# Shaping a minibinder against an AraC/XylS-type domain

The target was a helix-turn-helix protein of the AraC/XylS type, possibly represented here by a single domain. Its site was a largely helical surface that mixed hydrophobic patches, exposed backbone groups and positively charged side chains. The starting design was a 68-residue minibinder.

Target sequence: MLLEKRRGPLEENIELSDALLRGLCLYIDRAIKENIQTDRSVSSTLKLKRFIEEHATVTFKLEEAARYAGLSLSRAVRLFKEHYGQTMSQYAIEIRLNAALERMKYSDMTLEHIAETCGFASYSYFHRVFRSHFGMSPAEYLKSQAHQSIDLEHL

Starting binder: MRNLAKELLRRYRAGEIDFDMFMDLLEEAPMQGKISDEDLAEVEAEVEEVADEFPPEDLAWMREFLSL

Structure prediction before any mutation:
Amino acid sequence: MLLEKRRGPLEENIELSDALLRGLCLYIDRAIKENIQTDRSVSSTLKLKRFIEEHATVTFKLEEAARYAGLSLSRAVRLFKEHYGQTMSQYAIEIRLNAALERMKYSDMTLEHIAETCGFASYSYFHRVFRSHFGMSPAEYLKSQAHQSIDLEHL
Amino acid sequence: MRNLAKELLRRYRAGEIDFDMFMDLLEEAPMQGKISDEDLAEVEAEVEEVADEFPPEDLAWMREFLSL
Repeated sequence: MLLEKRRGPLEENIELSDALLRGLCLYIDRAIKENIQTDRSVSSTLKLKRFIEEHATVTFKLEEAARYAGLSLSRAVRLFKEHYGQTMSQYAIEIRLNAALERMKYSDMTLEHIAETCGFASYSYFHRVFRSHFGMSPAEYLKSQAHQSIDLEHL
Repeated sequence: MRNLAKELLRRYRAGEIDFDMFMDLLEEAPMQGKISDEDLAEVEAEVEEVADEFPPEDLAWMREFLSL
């Protein structure tokens, strides 16, 4: 009587194996979907970064970068900060500052003209972000580069 | 008197935009010439007046930008 109601060891092993296989299949399916989603997020954030790199010294809107990446503005803002640890606007400022350094080194433009051509709306804002980023004013930076250029000429 | 920077702060405080959106737009606006240094100073003053309202990490981000 009791033996007839007990499941045999083989039946219990089949049931356990089936449950484990279903669990494994669900786990694998979730892992695959997560990897695909992660790959798309990385691709989208790279598109944002490339757009900003290509357009930073001209006026652009964040909406344009988002549209290029196929994202809503809110998703673009979130994903960029999550992946790069800074805002898209902060990244654009860094690119503009680096472009300003190049013009300071290789041109005779005034600092005001450099700021304008790098996409800064005012010299006062350029001076503030430059000093914050480099720890010295644009004029102080030029003096340090002029000394370095003079040394190279005497070689 | 319309100050885009104060309007962005109002939207953030009201929960209409999240912090990341607020900061990215606030940082964009000077680059587009839409807000002045005076506009930023007004927002800085308001943020400091009500600093206790903000999470510490958000306040640190705002201070880093606004106190430039």

All structures and binding outcomes described here came from computation, and none from experiment.

The binder's helix 2 lay across target Leu62, Ser89 and their neighbours. Helix 3 approached target Ser124 and Arg128, while helix 4 reached target Lys81 and Arg128. Each step tested one or two replacements in the template, meaning the best design up to that point. Residues belong to the binder unless marked as the target's.

## Helices 2 and 3 and the C-terminal tail

In step 1, D37N came out ahead in the prediction. Asp37, in helix 3, had hydrogen-bonded to target Ser124 and formed a salt bridge with target Arg128. The neutral Asn37 bonded to that serine's backbone and packed against the arginine, while Met31 gained contacts with target Ala121 and Tyr125. An amide can donate hydrogen bonds as well as accept them, which may have suited this spot more than a charge did. The variant became the template.

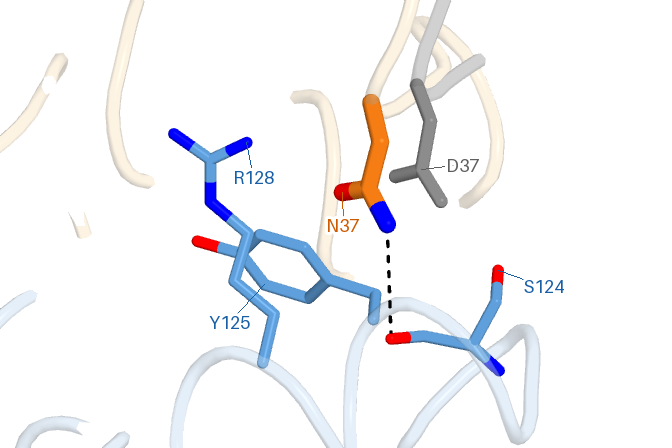
D37N beside target Ser124, Tyr125 and Arg128, with the old side chain in gray, the new one in orange and target residues in blue. Dashes in these pictures mark polar contacts in a single prediction; the text follows the consensus of the predictions, so the two can differ.

Step 2, E28M+S67Q, was predicted to be harmless but no improvement, so the template stayed. In helix 2, Glu28 had hydrogen-bonded to the backbone of target Leu62. Methionine gave up that bond and packed against target Phe60, Leu62 and Ser89. Gln67 only grazed target Arg128. The added packing may have offset the lost polar contact.

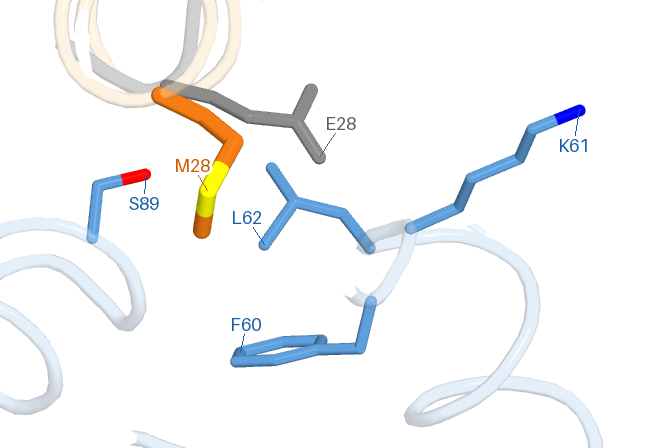
E28M with target Phe60, Lys61, Leu62 and Ser89.

M31W+L40Y, in step 3, gave a far poorer predicted binder. Met31 had rested against target Ile93, Arg96 and Tyr125, with a backbone bond to target Ala121. Tryptophan reached target Gly119 but lost Ile93 and that bond. In helix 3, Tyr40 failed to keep leucine's packing on target Arg128. Either ring may have been too bulky.

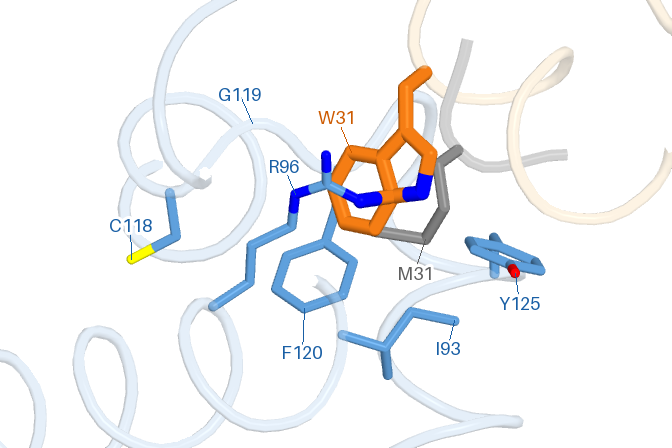
M31W among target Ile93, Arg96, Gly119 and Tyr125.

In step 4, L68A was superior by the score and was carried forward. The terminal leucine had packed against target Arg128 and Ser132, whereas alanine touched only the arginine. The contacts did not explain the gain, though they suggested that a large side chain was unnecessary here.

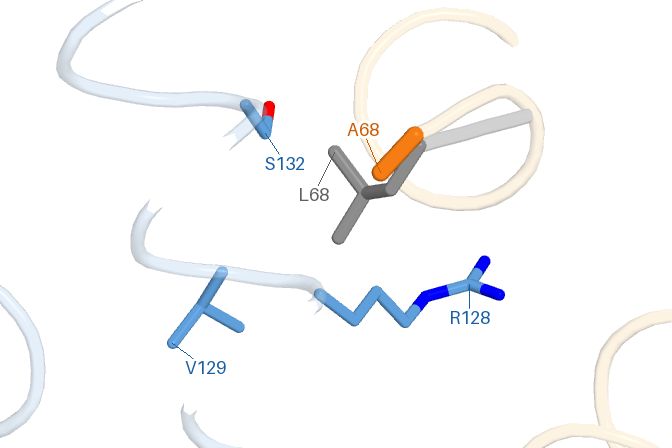
L68A near target Arg128, Val129 and Ser132.

Step 5, E28I+N37T, was expected to hurt badly, and the complex could not be placed with confidence. The pair removed the side chains that bonded to the backbones of target Leu62 and Ser124. Both new residues were β-branched, a shape that helices tend to disfavor, but their effects could not be separated.

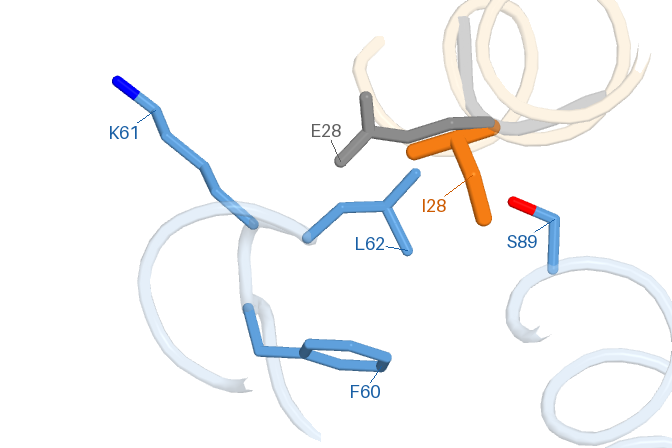
E28I laid onto the earlier design's pose, near target Phe60, Leu62 and Ser89.

## The face toward target Leu62 and Leu73

L25Y+E28Q came out far behind in the prediction in step 6. Leu25 had scarcely reached target Leu62, whereas tyrosine packed against target Leu62 and Leu73 and hydrogen-bonded to target Glu63. Gln28 bonded to the backbone of target Phe60 instead of Leu62. Elsewhere, Met31 lost its packing on target Ser89, and Asn37 its packing on target Arg128. The new contacts may have come at the expense of the wider fit.

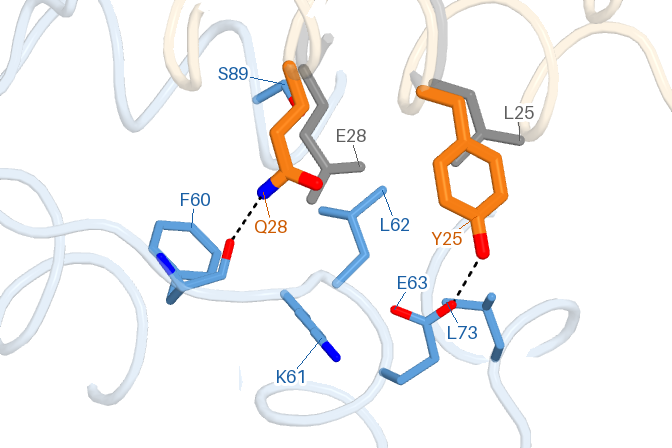
L25Y+E28Q with target Phe60, Leu62, Glu63, Leu73 and Ser89.

Step 7, M21L+F65Y, produced a better predicted binder, which became the template. Leu21 kept methionine's packing on target Leu73 but no longer touched target Ser74. In helix 4, Phe65 had bonded through its backbone to target Arg128, whereas Tyr65 hydrogen-bonded to target Tyr125. The added hydroxyl offered a plausible explanation, although neither replacement was tested alone.

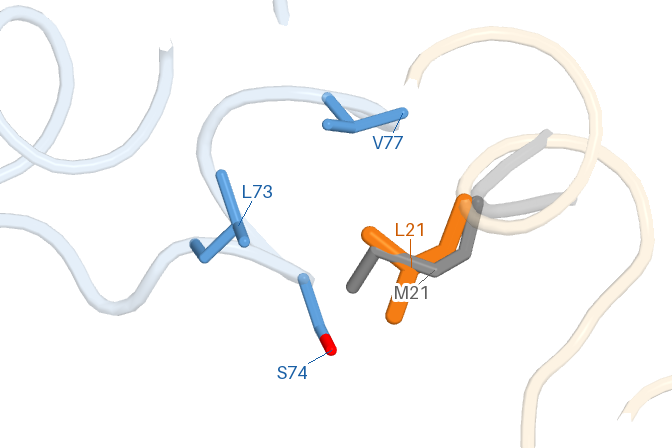
M21L beside target Leu73, Ser74 and Val77.

## A loop and the margins of helix 2

In step 8, P55S made no real difference to the prediction and was not kept. Neither proline nor serine held a steady contact with the target from this loop, consistent with a position outside the interface.

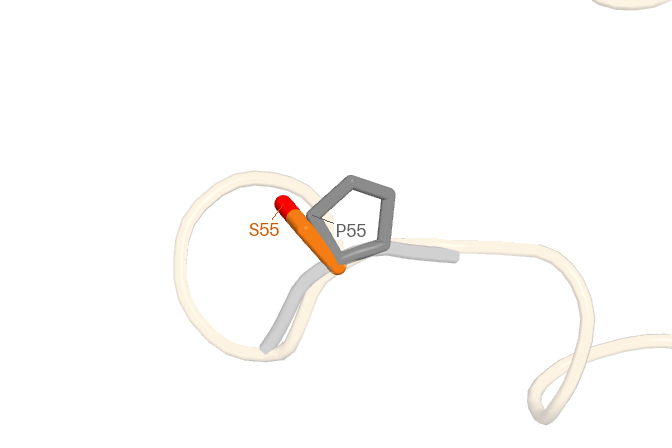
P55S, with no target residue close enough to be drawn.

L25M, in step 9, was likewise predicted to be harmless, and the template was unchanged. Leucine had brushed target Leu62 and Leu73, and methionine brushed only Leu62. Glu28 lost its backbone bond to target Ser89 without evident cost. Swapping similarly sized nonpolar side chains seemed to matter little at this margin.

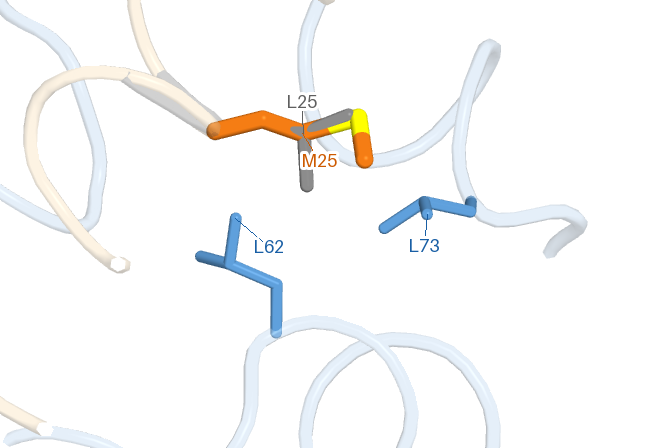
L25M near target Leu62 and Leu73.

Step 10, P30G, was inferior by the score. The proline ring in helix 2 had packed against target Tyr125, which glycine hardly reached. Asn37 also lost its bond to the backbone of target Ser124, though it still bonded to that residue, and left target Arg128. Glycine probably removed both useful surface and local rigidity.

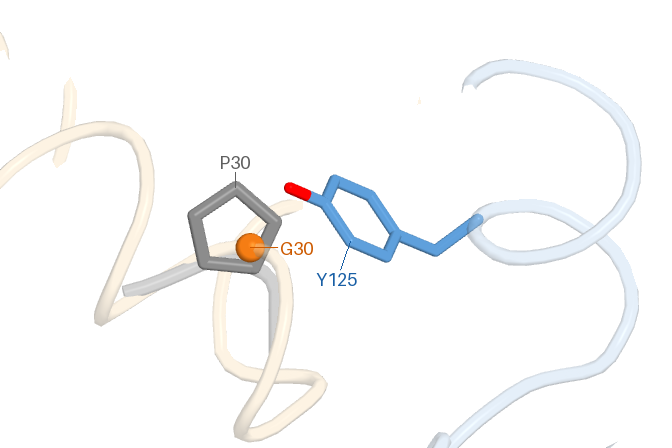
P30G beside target Tyr125.

## Around target Arg128 and Lys81

In step 11, the reversion N37D was predicted to be harmful. Aspartate restored the salt bridge with target Arg128 but gave up the bond to the backbone of target Ser124. Leu40 and Leu66 lost their contacts with the arginine, and Tyr65 lost its bond to target Tyr125. This agreed with step 1 and suggested that the charge pair was worth less than the network that asparagine allowed.

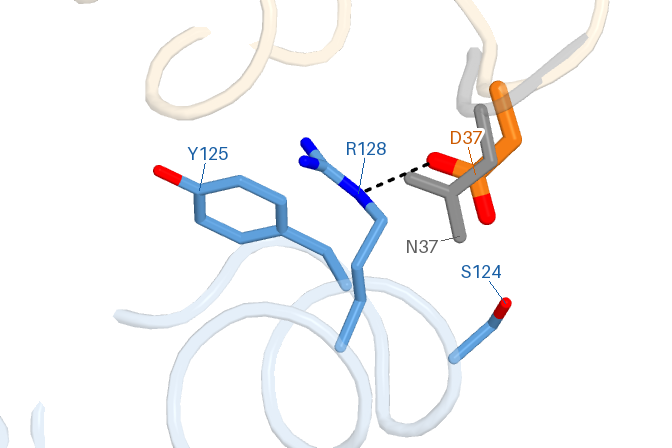
N37D with target Ser124, Tyr125 and Arg128.

D20M, in step 12, also came out behind in the prediction. Asp20, in helix 2, had both packed against target Lys81 and formed a salt bridge with it. Methionine kept only the packing. Here, unlike at position 37, the negative charge appeared to be useful.

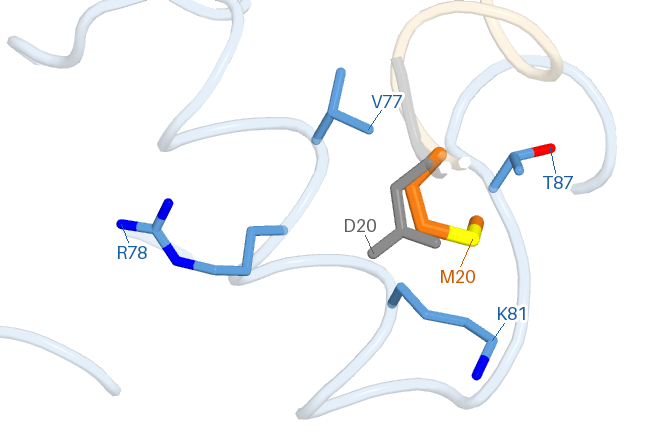
D20M near target Val77, Arg78, Lys81 and Thr87.

## The middle of helix 2 and its partners in helices 3 and 4

Step 13, E28Y+A29G, was far inferior by the score and yielded no reliable model of the complex. Tyrosine replaced the glutamate that had bonded to the backbone of target Leu62. Ala29 had made no steady target contact, but glycine there could have loosened helix 2.

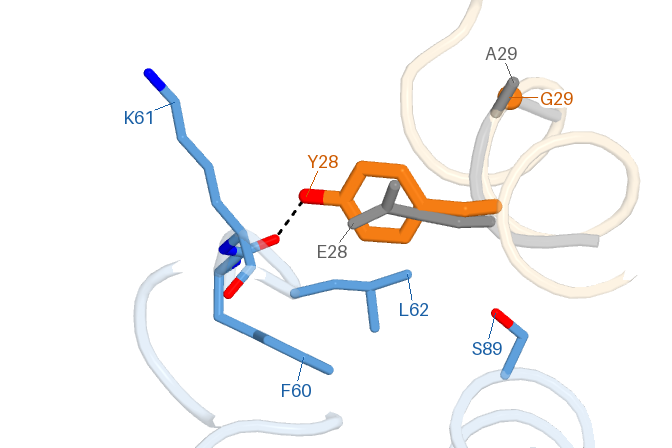
E28Y+A29G near target Phe60, Lys61, Leu62 and Ser89.

In step 14, E28Y+W61E came out level in the prediction and was not adopted. Tyr28 packed against target Phe60, Leu62 and Ser89 and bonded to the Phe60 backbone, a contact that Gln32 lost. In helix 4, Glu61 exchanged tryptophan's packing on target Lys81 for a salt bridge. Tyrosine could therefore be accommodated at position 28. This cast suspicion on A29G in step 13, although W61E might instead have compensated for a cost of the tyrosine.

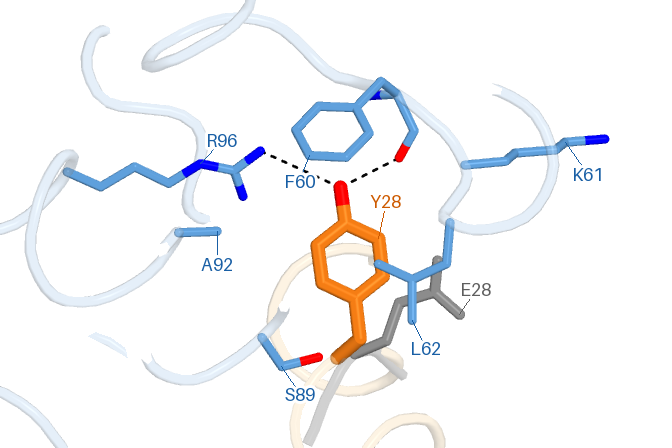
E28Y with target Phe60, Leu62, Ser89, Ala92 and Arg96.

L40V, in step 15, was expected to hurt severely. Leu40 had packed against target Arg128, but the shorter valine barely reached it, and Tyr65 lost its bond to target Tyr125. Since tyrosine had also lost the arginine contact in step 3, the position seemed to need leucine's particular reach and shape.

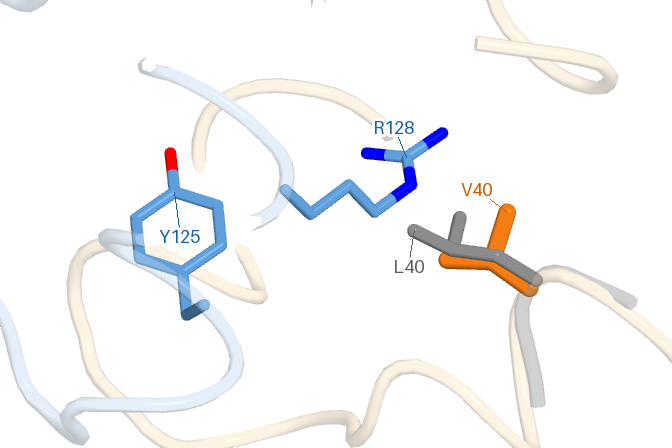
L40V near target Tyr125 and Arg128.

Step 16, E28A+Y65M, gave a much poorer predicted binder. Ala28 still touched target Leu62 and kept the backbone bond to target Ser89, but had no side-chain group to bond with the Leu62 backbone. Met65 lost the bond to target Tyr125 and made a backbone bond to target Arg128 instead. Either loss, or both, could have been responsible.

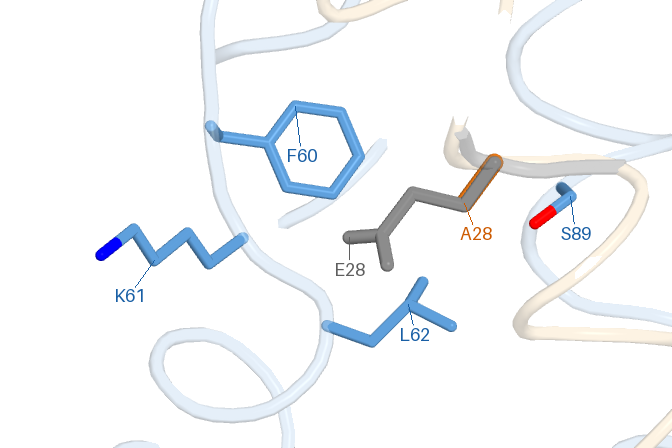
E28A with target Phe60, Lys61, Leu62 and Ser89.

In step 17, N37Y was predicted to be very harmful. Tyrosine packed against target Tyr125 and Arg128 and bonded to the Tyr125 backbone rather than that of target Ser124. As with aspartate in step 11, Leu40 lost the arginine and Tyr65 lost its hydrogen bond. The large ring appeared to make its own contacts by disturbing those of its neighbours.

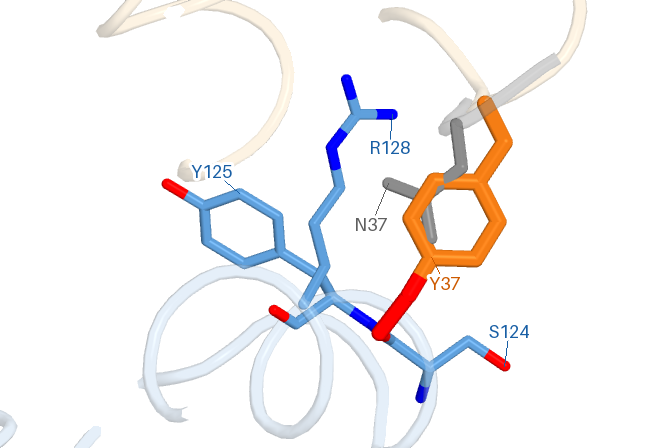
N37Y among target Ser124, Tyr125 and Arg128.

## The resulting design

The best design was the template from step 7, carrying M21L+D37N+F65Y+L68A. It was a far better predicted binder than the start, with a confidently modelled interface.

Final binder: MRNLAKELLRRYRAGEIDFDLFMDLLEEAPMQGKISNEDLAEVEAEVEEVADEFPPEDLAWMREYLSA

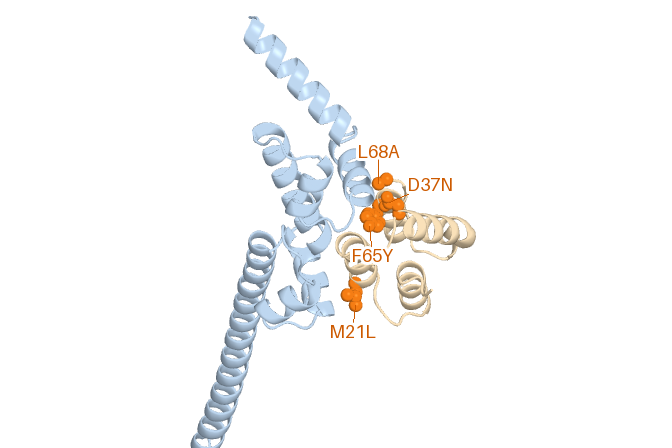
The whole final complex, with the target in pale blue, the binder in pale orange and the side chains that differ from the start as orange spheres.

## What this target wants from a binder

The predictions favored a helix 2 with acidic anchors and compact nonpolar packing: Asp20 against target Lys81, Leu21 against target Leu73, Pro30 against target Tyr125, and Met31 against target Ile93, Arg96 and Tyr125. Asp24 and Glu27 bonded to the stretch from target Thr87 to Gln90, and Gln32 to the backbone of target Phe60, but these three were never varied. Glu28 was retained, although methionine and tyrosine were tolerated there in certain pairs.

Around target Ser124, Tyr125 and Arg128, the predictions favored a small neutral amide at position 37 and leucine at 40. Tyrosine at 65 was probably useful, and alanine was preferred to leucine at 68.

The predictions argued against aspartate or tyrosine at 37, valine at 40, glycine at 30 and loss of the charge at 20. Aromatic rings at 25, 31 and 40 and glycine at 29 were suspect, but were tested only in pairs. Overall, a new contact was not enough to improve predicted binding when the neighbouring contacts gave way.